User: Which surface of bacterial thioredoxin 2 does this minibinder cover?
Target sequence: MSTQTITSENFRDTIDKDGIVLLDFWADWCGPCKRFSPVYEQVSEEYPDHVFGKIDTEANQELAAGLQIQSIPTLMAFRDGILVYRDAGALPPRR
Starting binder: GREEFMALMALMNEPDDEEIYGKLQMRIDGNNITVIVDYVDRNGRLLRRRVFRFRNLTPEERDEVIDRAIELRGHFLKRAIDKLERRR

Structure prediction before any mutation:
Amino acid sequence: MSTQTITSENFRDTIDKDGIVLLDFWADWCGPCKRFSPVYEQVSEEYPDHVFGKIDTEANQELAAGLQIQSIPTLMAFRDGILVYRDAGALPPRR
Amino acid sequence: GREEFMALMALMNEPDDEEIYGKLQMRIDGNNITVIVDYVDRNGRLLRRRVFRFRNLTPEERDEVIDRAIELRGHFLKRAIDKLERRR
Repeated sequence: MSTQTITSENFRDTIDKDGIVLLDFWADWCGPCKRFSPVYEQVSEEYPDHVFGKIDTEANQELAAGLQIQSIPTLMAFRDGILVYRDAGALPPRR
Repeated sequence: GREEFMALMALMNEPDDEEIYGKLQMRIDGNNITVIVDYVDRNGRLLRRRVFRFRNLTPEERDEVIDRAIELRGHFLKRAIDKLERRR
């Protein structure tokens, strides 16, 4: 298993690692998130020098809020503790 | 329909541009799916948006659209990682 479970307890230590750290924000109720998981795992195997983390937004609600996660799935990448990439999830429904 | 699906899949074959990041967003509303593909620069500035709309999908069609969109998202992720590595 090439991905790591990230929580508020290990988040800082994880993003402070040298190189690129990717984070996949998900929840059990999010079907597309769960379908993306095996693709994310496959990508993690192709880039063994980078950290691939997964954050359960339901279990880590304060962390997700602090990172301004407004939709899922969302991907972030940090390099040396600096946010350098963000791929936000679905747009809100039209009214 | 099928034309919209084939157009979505054709994005897998587009040549990469070092200065552009592809992003994929998906809205699922019952049997209707909207896939939004944004192309942004390094600063997140929107350069182009493609919208693919799928309506009245059967459950099998819905699953296939989701699976292919997820595959395309992985494709964009790998391209992004490669660019981030080169930007060190």

Reply: It covers a largely hydrophobic patch between a target helix, running from about Arg35 to Glu46, and the neighbouring sheet. The binder's second helix lies along this patch, while its first strand meets the target stretch from Tyr85 to Leu91. All structures and binding effects here are computed, not measured in a laboratory.

User: Taking the starting binder as the reference, what does L77E do?

Reply: It comes out behind in the prediction. The binder's Leu77, on the second helix, rests against target Tyr40, Val43 and Leu75, which glutamate only grazes. The binder's salt bridges to target Arg35 also disappear. A charge probably suits this greasy pocket poorly.

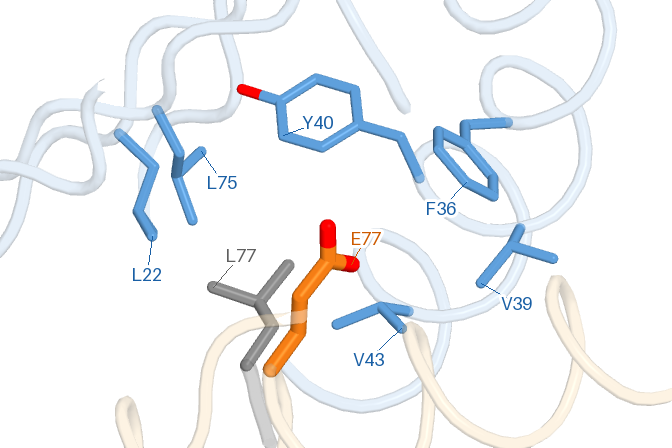
L77E near target Tyr40, Val43 and Leu75, with the old side chain gray, the new one orange and target residues blue. Throughout, dashed lines are the polar contacts of just the one model drawn; a bond that most other predictions lack is treated as absent in the text.

User: What about K23V+L84Y?

Reply: Predicted binding is much weaker. On the first strand, valine loses Lys23's hydrogen bond to the backbone of target Arg86, and nearby strand contacts vanish. Near the helix end, Tyr84 keeps leucine's contacts with target Val84 and Tyr85 and adds Ile20. Either swap could be responsible.

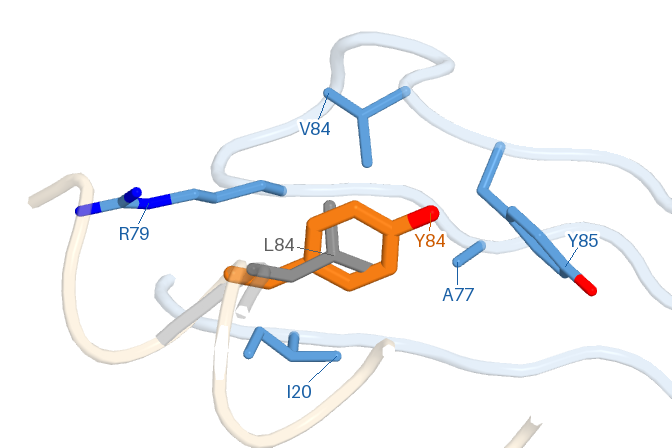
L84Y beside target Ile20, Val84 and Tyr85.

User: And L84M?

Reply: The prediction is essentially unchanged. Methionine keeps leucine's contacts, including the backbone hydrogen bond to target Arg79, and also reaches target Ala77. One flexible hydrophobic chain seems able to replace another here.

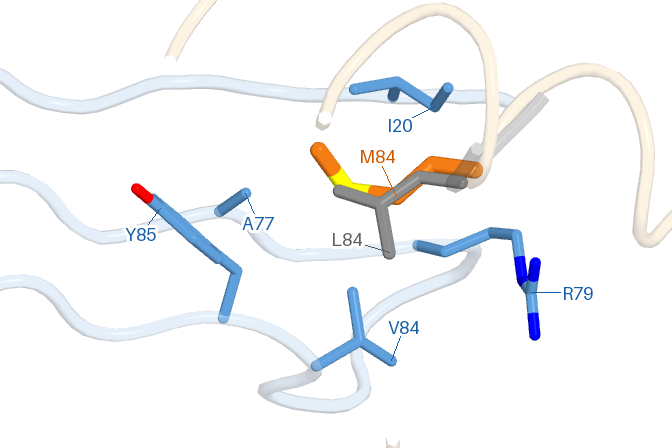
L84M near target Ala77, Arg79, Val84 and Tyr85.

User: How does A80L fare?

Reply: It performs on a par with the reference in silico. Leucine leans on target Tyr85 just as the helix's Ala80 does, so the extra bulk finds no new partner.

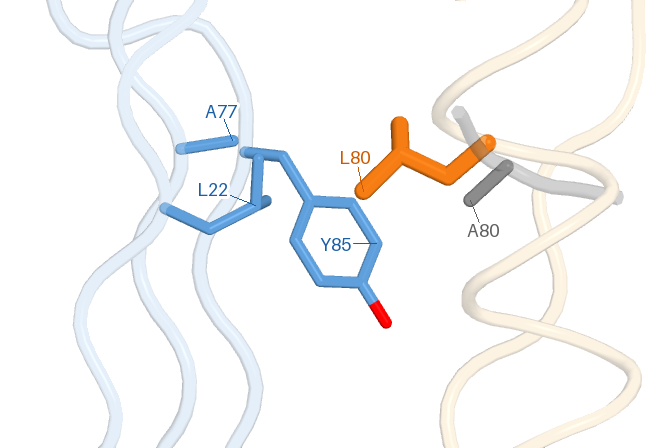
A80L next to target Tyr85.

User: What happens with Y21F+R27N?

Reply: The predicted effect is neutral. On the first strand, phenylalanine keeps Tyr21's contact with target Tyr85, suggesting the hydroxyl is dispensable. Arg27 only brushes target Ala90, Leu91 and Pro93, so asparagine gives up little by losing touch.

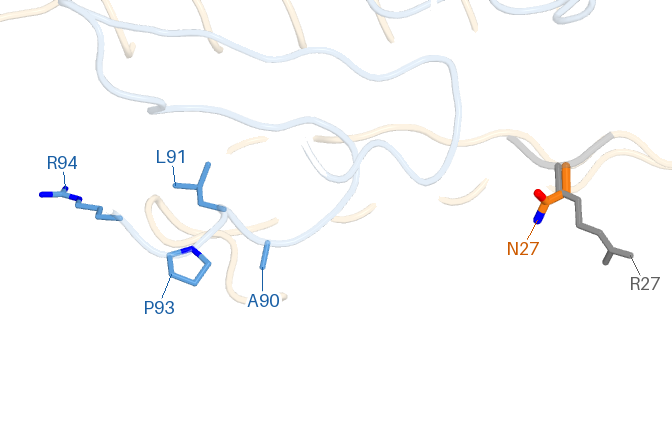
R27N near target Ala90, Leu91 and Pro93.

User: And D63N+L84F?

Reply: This pair underperforms in silico. Asparagine loses the salt bridge from the helix's Asp63 to target Arg35, while Phe84 adds contacts with target Ile20 and Ala77. The lost charge or the rigid ring could be the cost; this step cannot separate them.

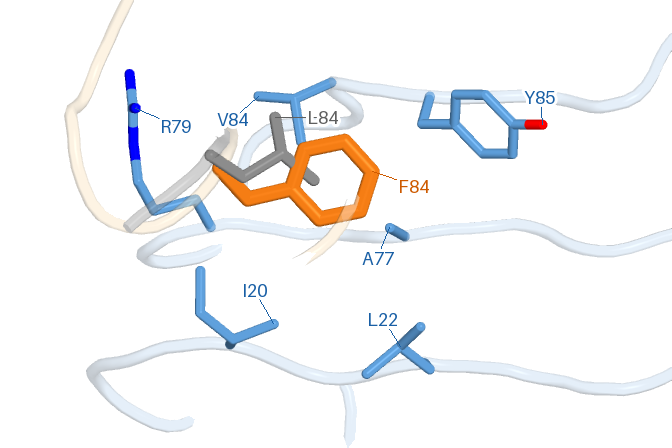
L84F among target Ile20, Ala77, Val84 and Tyr85.

User: What does D63Y do?

Reply: Predicted binding stays about level. Tyrosine trades the salt bridge for a close contact with the same target Arg35. Aromatic rings often sit well against arginine, which may compensate.

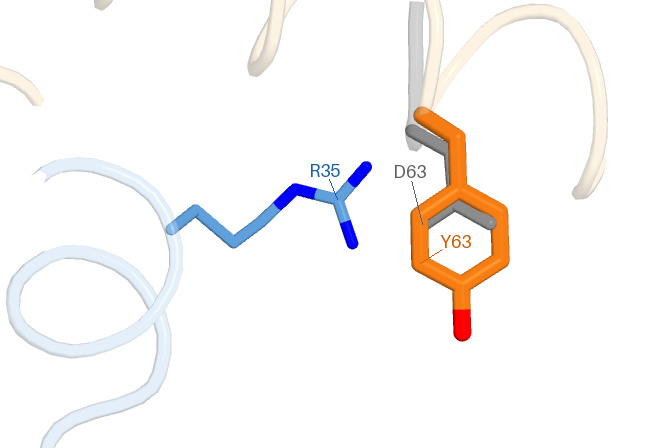
D63Y beside target Arg35.

User: How about Q25R+K78R?

Reply: The pair comes out ahead in the prediction and becomes the reference. On the strand, Gln25 touches target Gly89 and Leu91, whereas Arg25 touches Gly89 and Ala90. On the helix, Arg78 keeps lysine's salt bridge to target Glu46 and contact with Val43, but lies against Glu46 instead of Tyr47. Arginine's broad charged tip may suit that glutamate, though neither swap is tested alone.

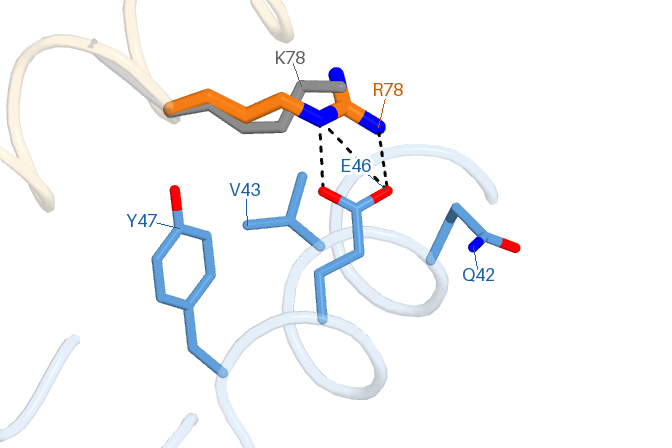
K78R near target Val43, Glu46 and Tyr47.

User: From there, what does R25M+A80D do?

Reply: The predicted effect is negative. Met25 retains arginine's contacts and adds target Ala88, while Asp80 gains a hydrogen bond to target Tyr85. Those additions don't explain the decline; placing a charge beside the hydrophobic patch might, as might losing the arginine.

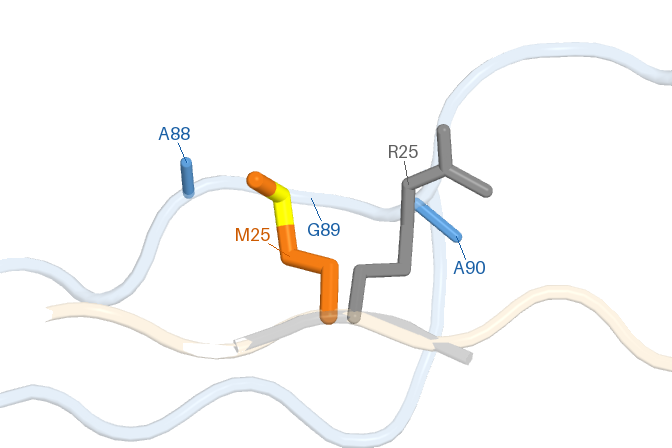
R25M along target Ala88, Gly89 and Ala90.

User: And D63W+R87F?

Reply: It ties with the reference in the prediction. Tryptophan, like tyrosine, replaces the salt bridge by lying against target Arg35. At the binder's tail, Phe87 keeps Arg87's hydrogen bond to target Arg79, which uses the binder's backbone and so needs no particular side chain.

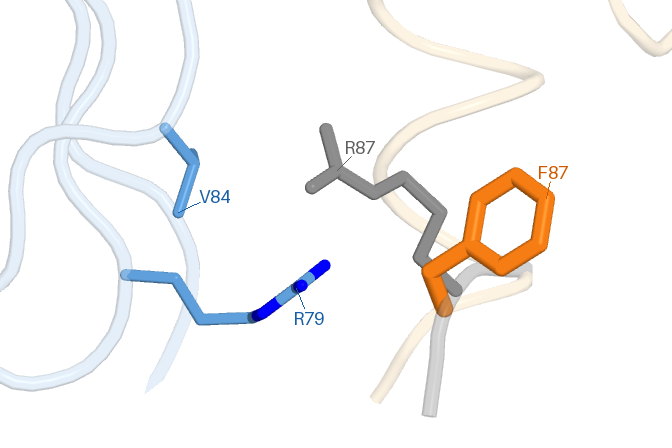
R87F near target Arg79 and Val84.

User: What about K23R+L84I?

Reply: These swaps are expected neither to help nor to hurt. Arg23 reproduces lysine's contacts with target Arg86 and Asp87. Ile84 keeps leucine's partners and adds close contacts with target Ile20 and Arg79, without evident benefit.

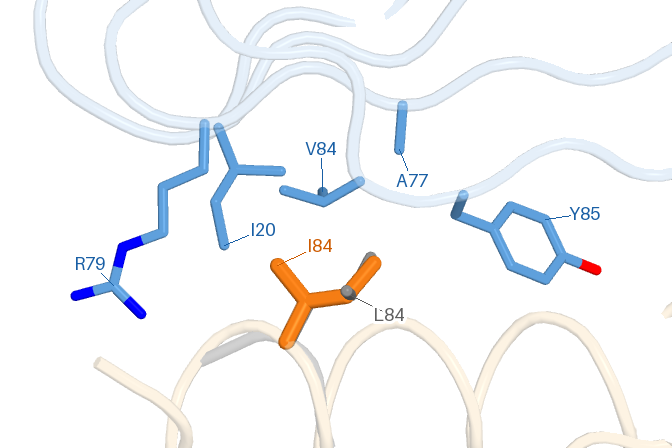
L84I among target Ile20, Arg79, Val84 and Tyr85.

User: How does R73I+R78L fare?

Reply: It falls far behind in the prediction. The helix's Arg73 reaches across target Phe36, Pro73 and Leu75 and forms a salt bridge with Asp87; isoleucine retains only Phe36. Leu78 loses the salt bridge to target Glu46 and the backbone hydrogen bond to Tyr47. Shorter, uncharged chains apparently cannot serve the patch's acidic edges, though each swap's share is unknown.

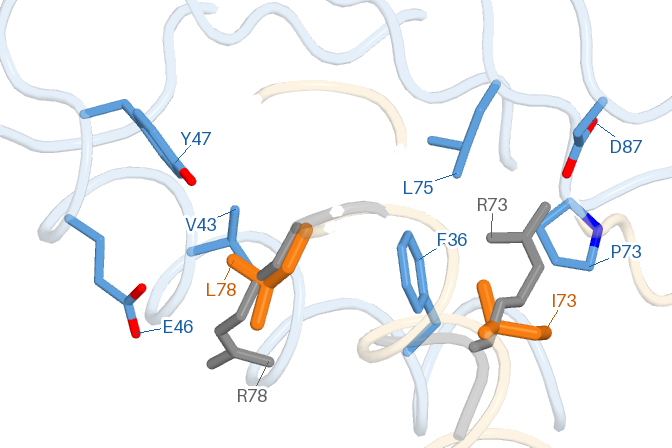
R73I+R78L with target Phe36, Glu46, Tyr47 and Asp87.

User: And R25M+E85F?

Reply: Predicted binding is weaker. Met25 here touches target Leu91 instead of Gly89 and Ala90. Near the helix end, Glu85 hydrogen-bonds to target His50 and contacts Ile20 and Tyr47, while phenylalanine keeps only Ile20. Losing that polar link may matter, but R25M clouds the attribution.

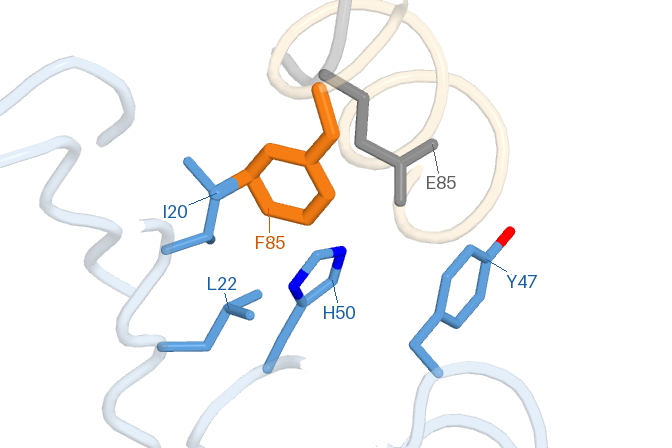
E85F near target Ile20, Tyr47 and His50.

User: What does L77F do?

Reply: It outperforms the reference in silico and takes its place. Leucine touches target Val43 and Leu75 in the outgoing reference; phenylalanine keeps both and reaches Leu22, Tyr40 and Phe52. The larger ring probably fills the hydrophobic pocket more completely, consistent with glutamate's poor showing here.

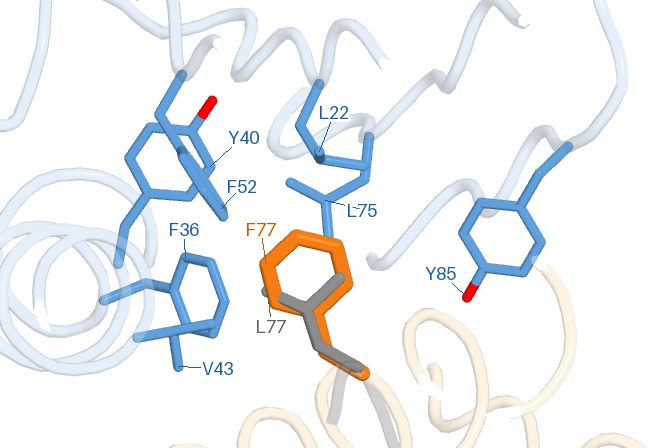
L77F among target Leu22, Tyr40, Val43, Phe52 and Leu75.

User: Against that reference, how does R25W+R27Q do?

Reply: The pair is expected to hurt. Arg27 now lies against target Leu91 and Arg94 and hydrogen-bonds to the backbone of Pro92; glutamine loses all of this. Trp25 touches target Ala90 instead of Leu91, and the backbone hydrogen bonds from binder Met26 to target Gly89 and Leu91 disappear. The strand pairing seems to loosen.

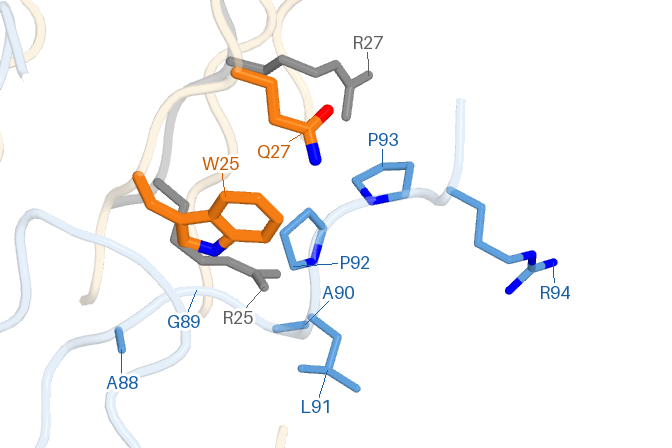
R25W+R27Q along target Gly89 to Arg94.

User: And K23R by itself?

Reply: Its predicted effect is negative. Arginine keeps lysine's hydrogen bond to the target's Arg86 backbone and its contact with Asp87, so the contacts offer no explanation. Its earlier neutral result came with L84I and a different reference.

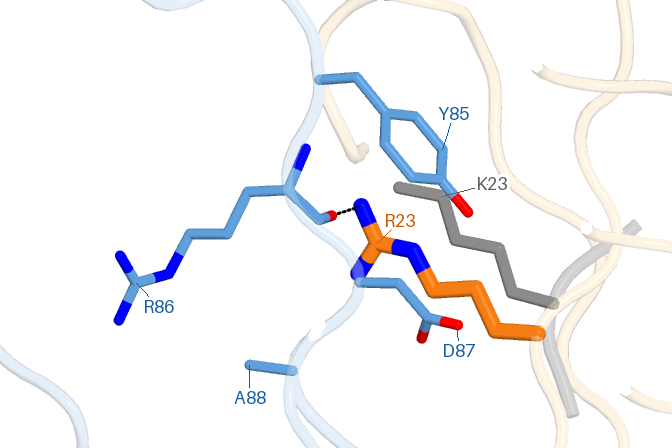
K23R beside target Arg86 and Asp87.

User: What about R25Y+T34V?

Reply: It underperforms in silico. Tyr25 keeps arginine's contact with target Leu91 but loses Gly89. On the second strand, valine loses Thr34's contact with Leu91. Either change may weaken the hold on this loop.

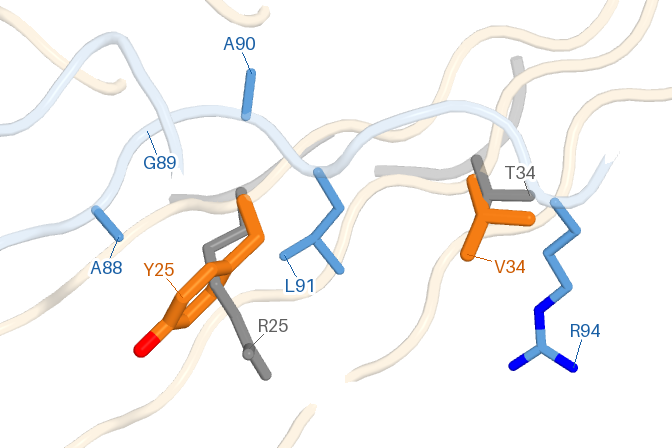
R25Y+T34V near target Gly89 and Leu91.

User: Which design is best overall?

Reply: The one carrying Q25R+L77F+K78R. Its predicted binding is much stronger than the starting binder's, and its interface is modelled with confidence.
Final binder: GREEFMALMALMNEPDDEEIYGKLRMRIDGNNITVIVDYVDRNGRLLRRRVFRFRNLTPEERDEVIDRAIELRGHFFRRAIDKLERRR

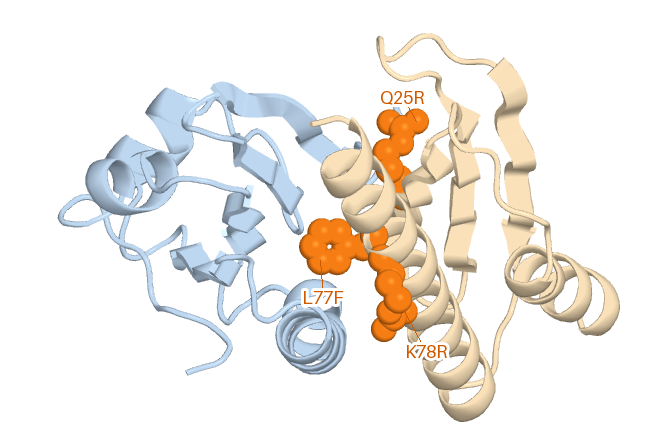
The final complex, with the target pale blue, the binder pale orange and side chains that differ from the start as orange spheres.

User: So what does this target want from a binder?

Reply: The predictions favor a hydrophobic centre with long, charged side chains at its edges. On the binder's helix, position 77 does best with phenylalanine, in the pocket it shares with Ile81 around target Leu22 and Phe52. Arg73 and Arg78 pair with target Asp87 and Glu46, and Glu85 meets target His50. Position 63 accepts aspartate or an aromatic ring against target Arg35, and position 84 accepts leucine or methionine.

On the first strand, they favor Lys23 and Arg25, with Met26's backbone paired to the target and Arg27 reaching its loop. Every replacement of Arg25 comes out behind, though always alongside another swap.

They disfavor glutamate at 77 and, most sharply among the helix-only changes, replacing Arg73 and Arg78 together with shorter hydrophobic residues. Aspartate at 80 and rings at 84 or 85 are suspect, but appear only in pairs. Extra contacts alone do not ensure stronger predicted binding.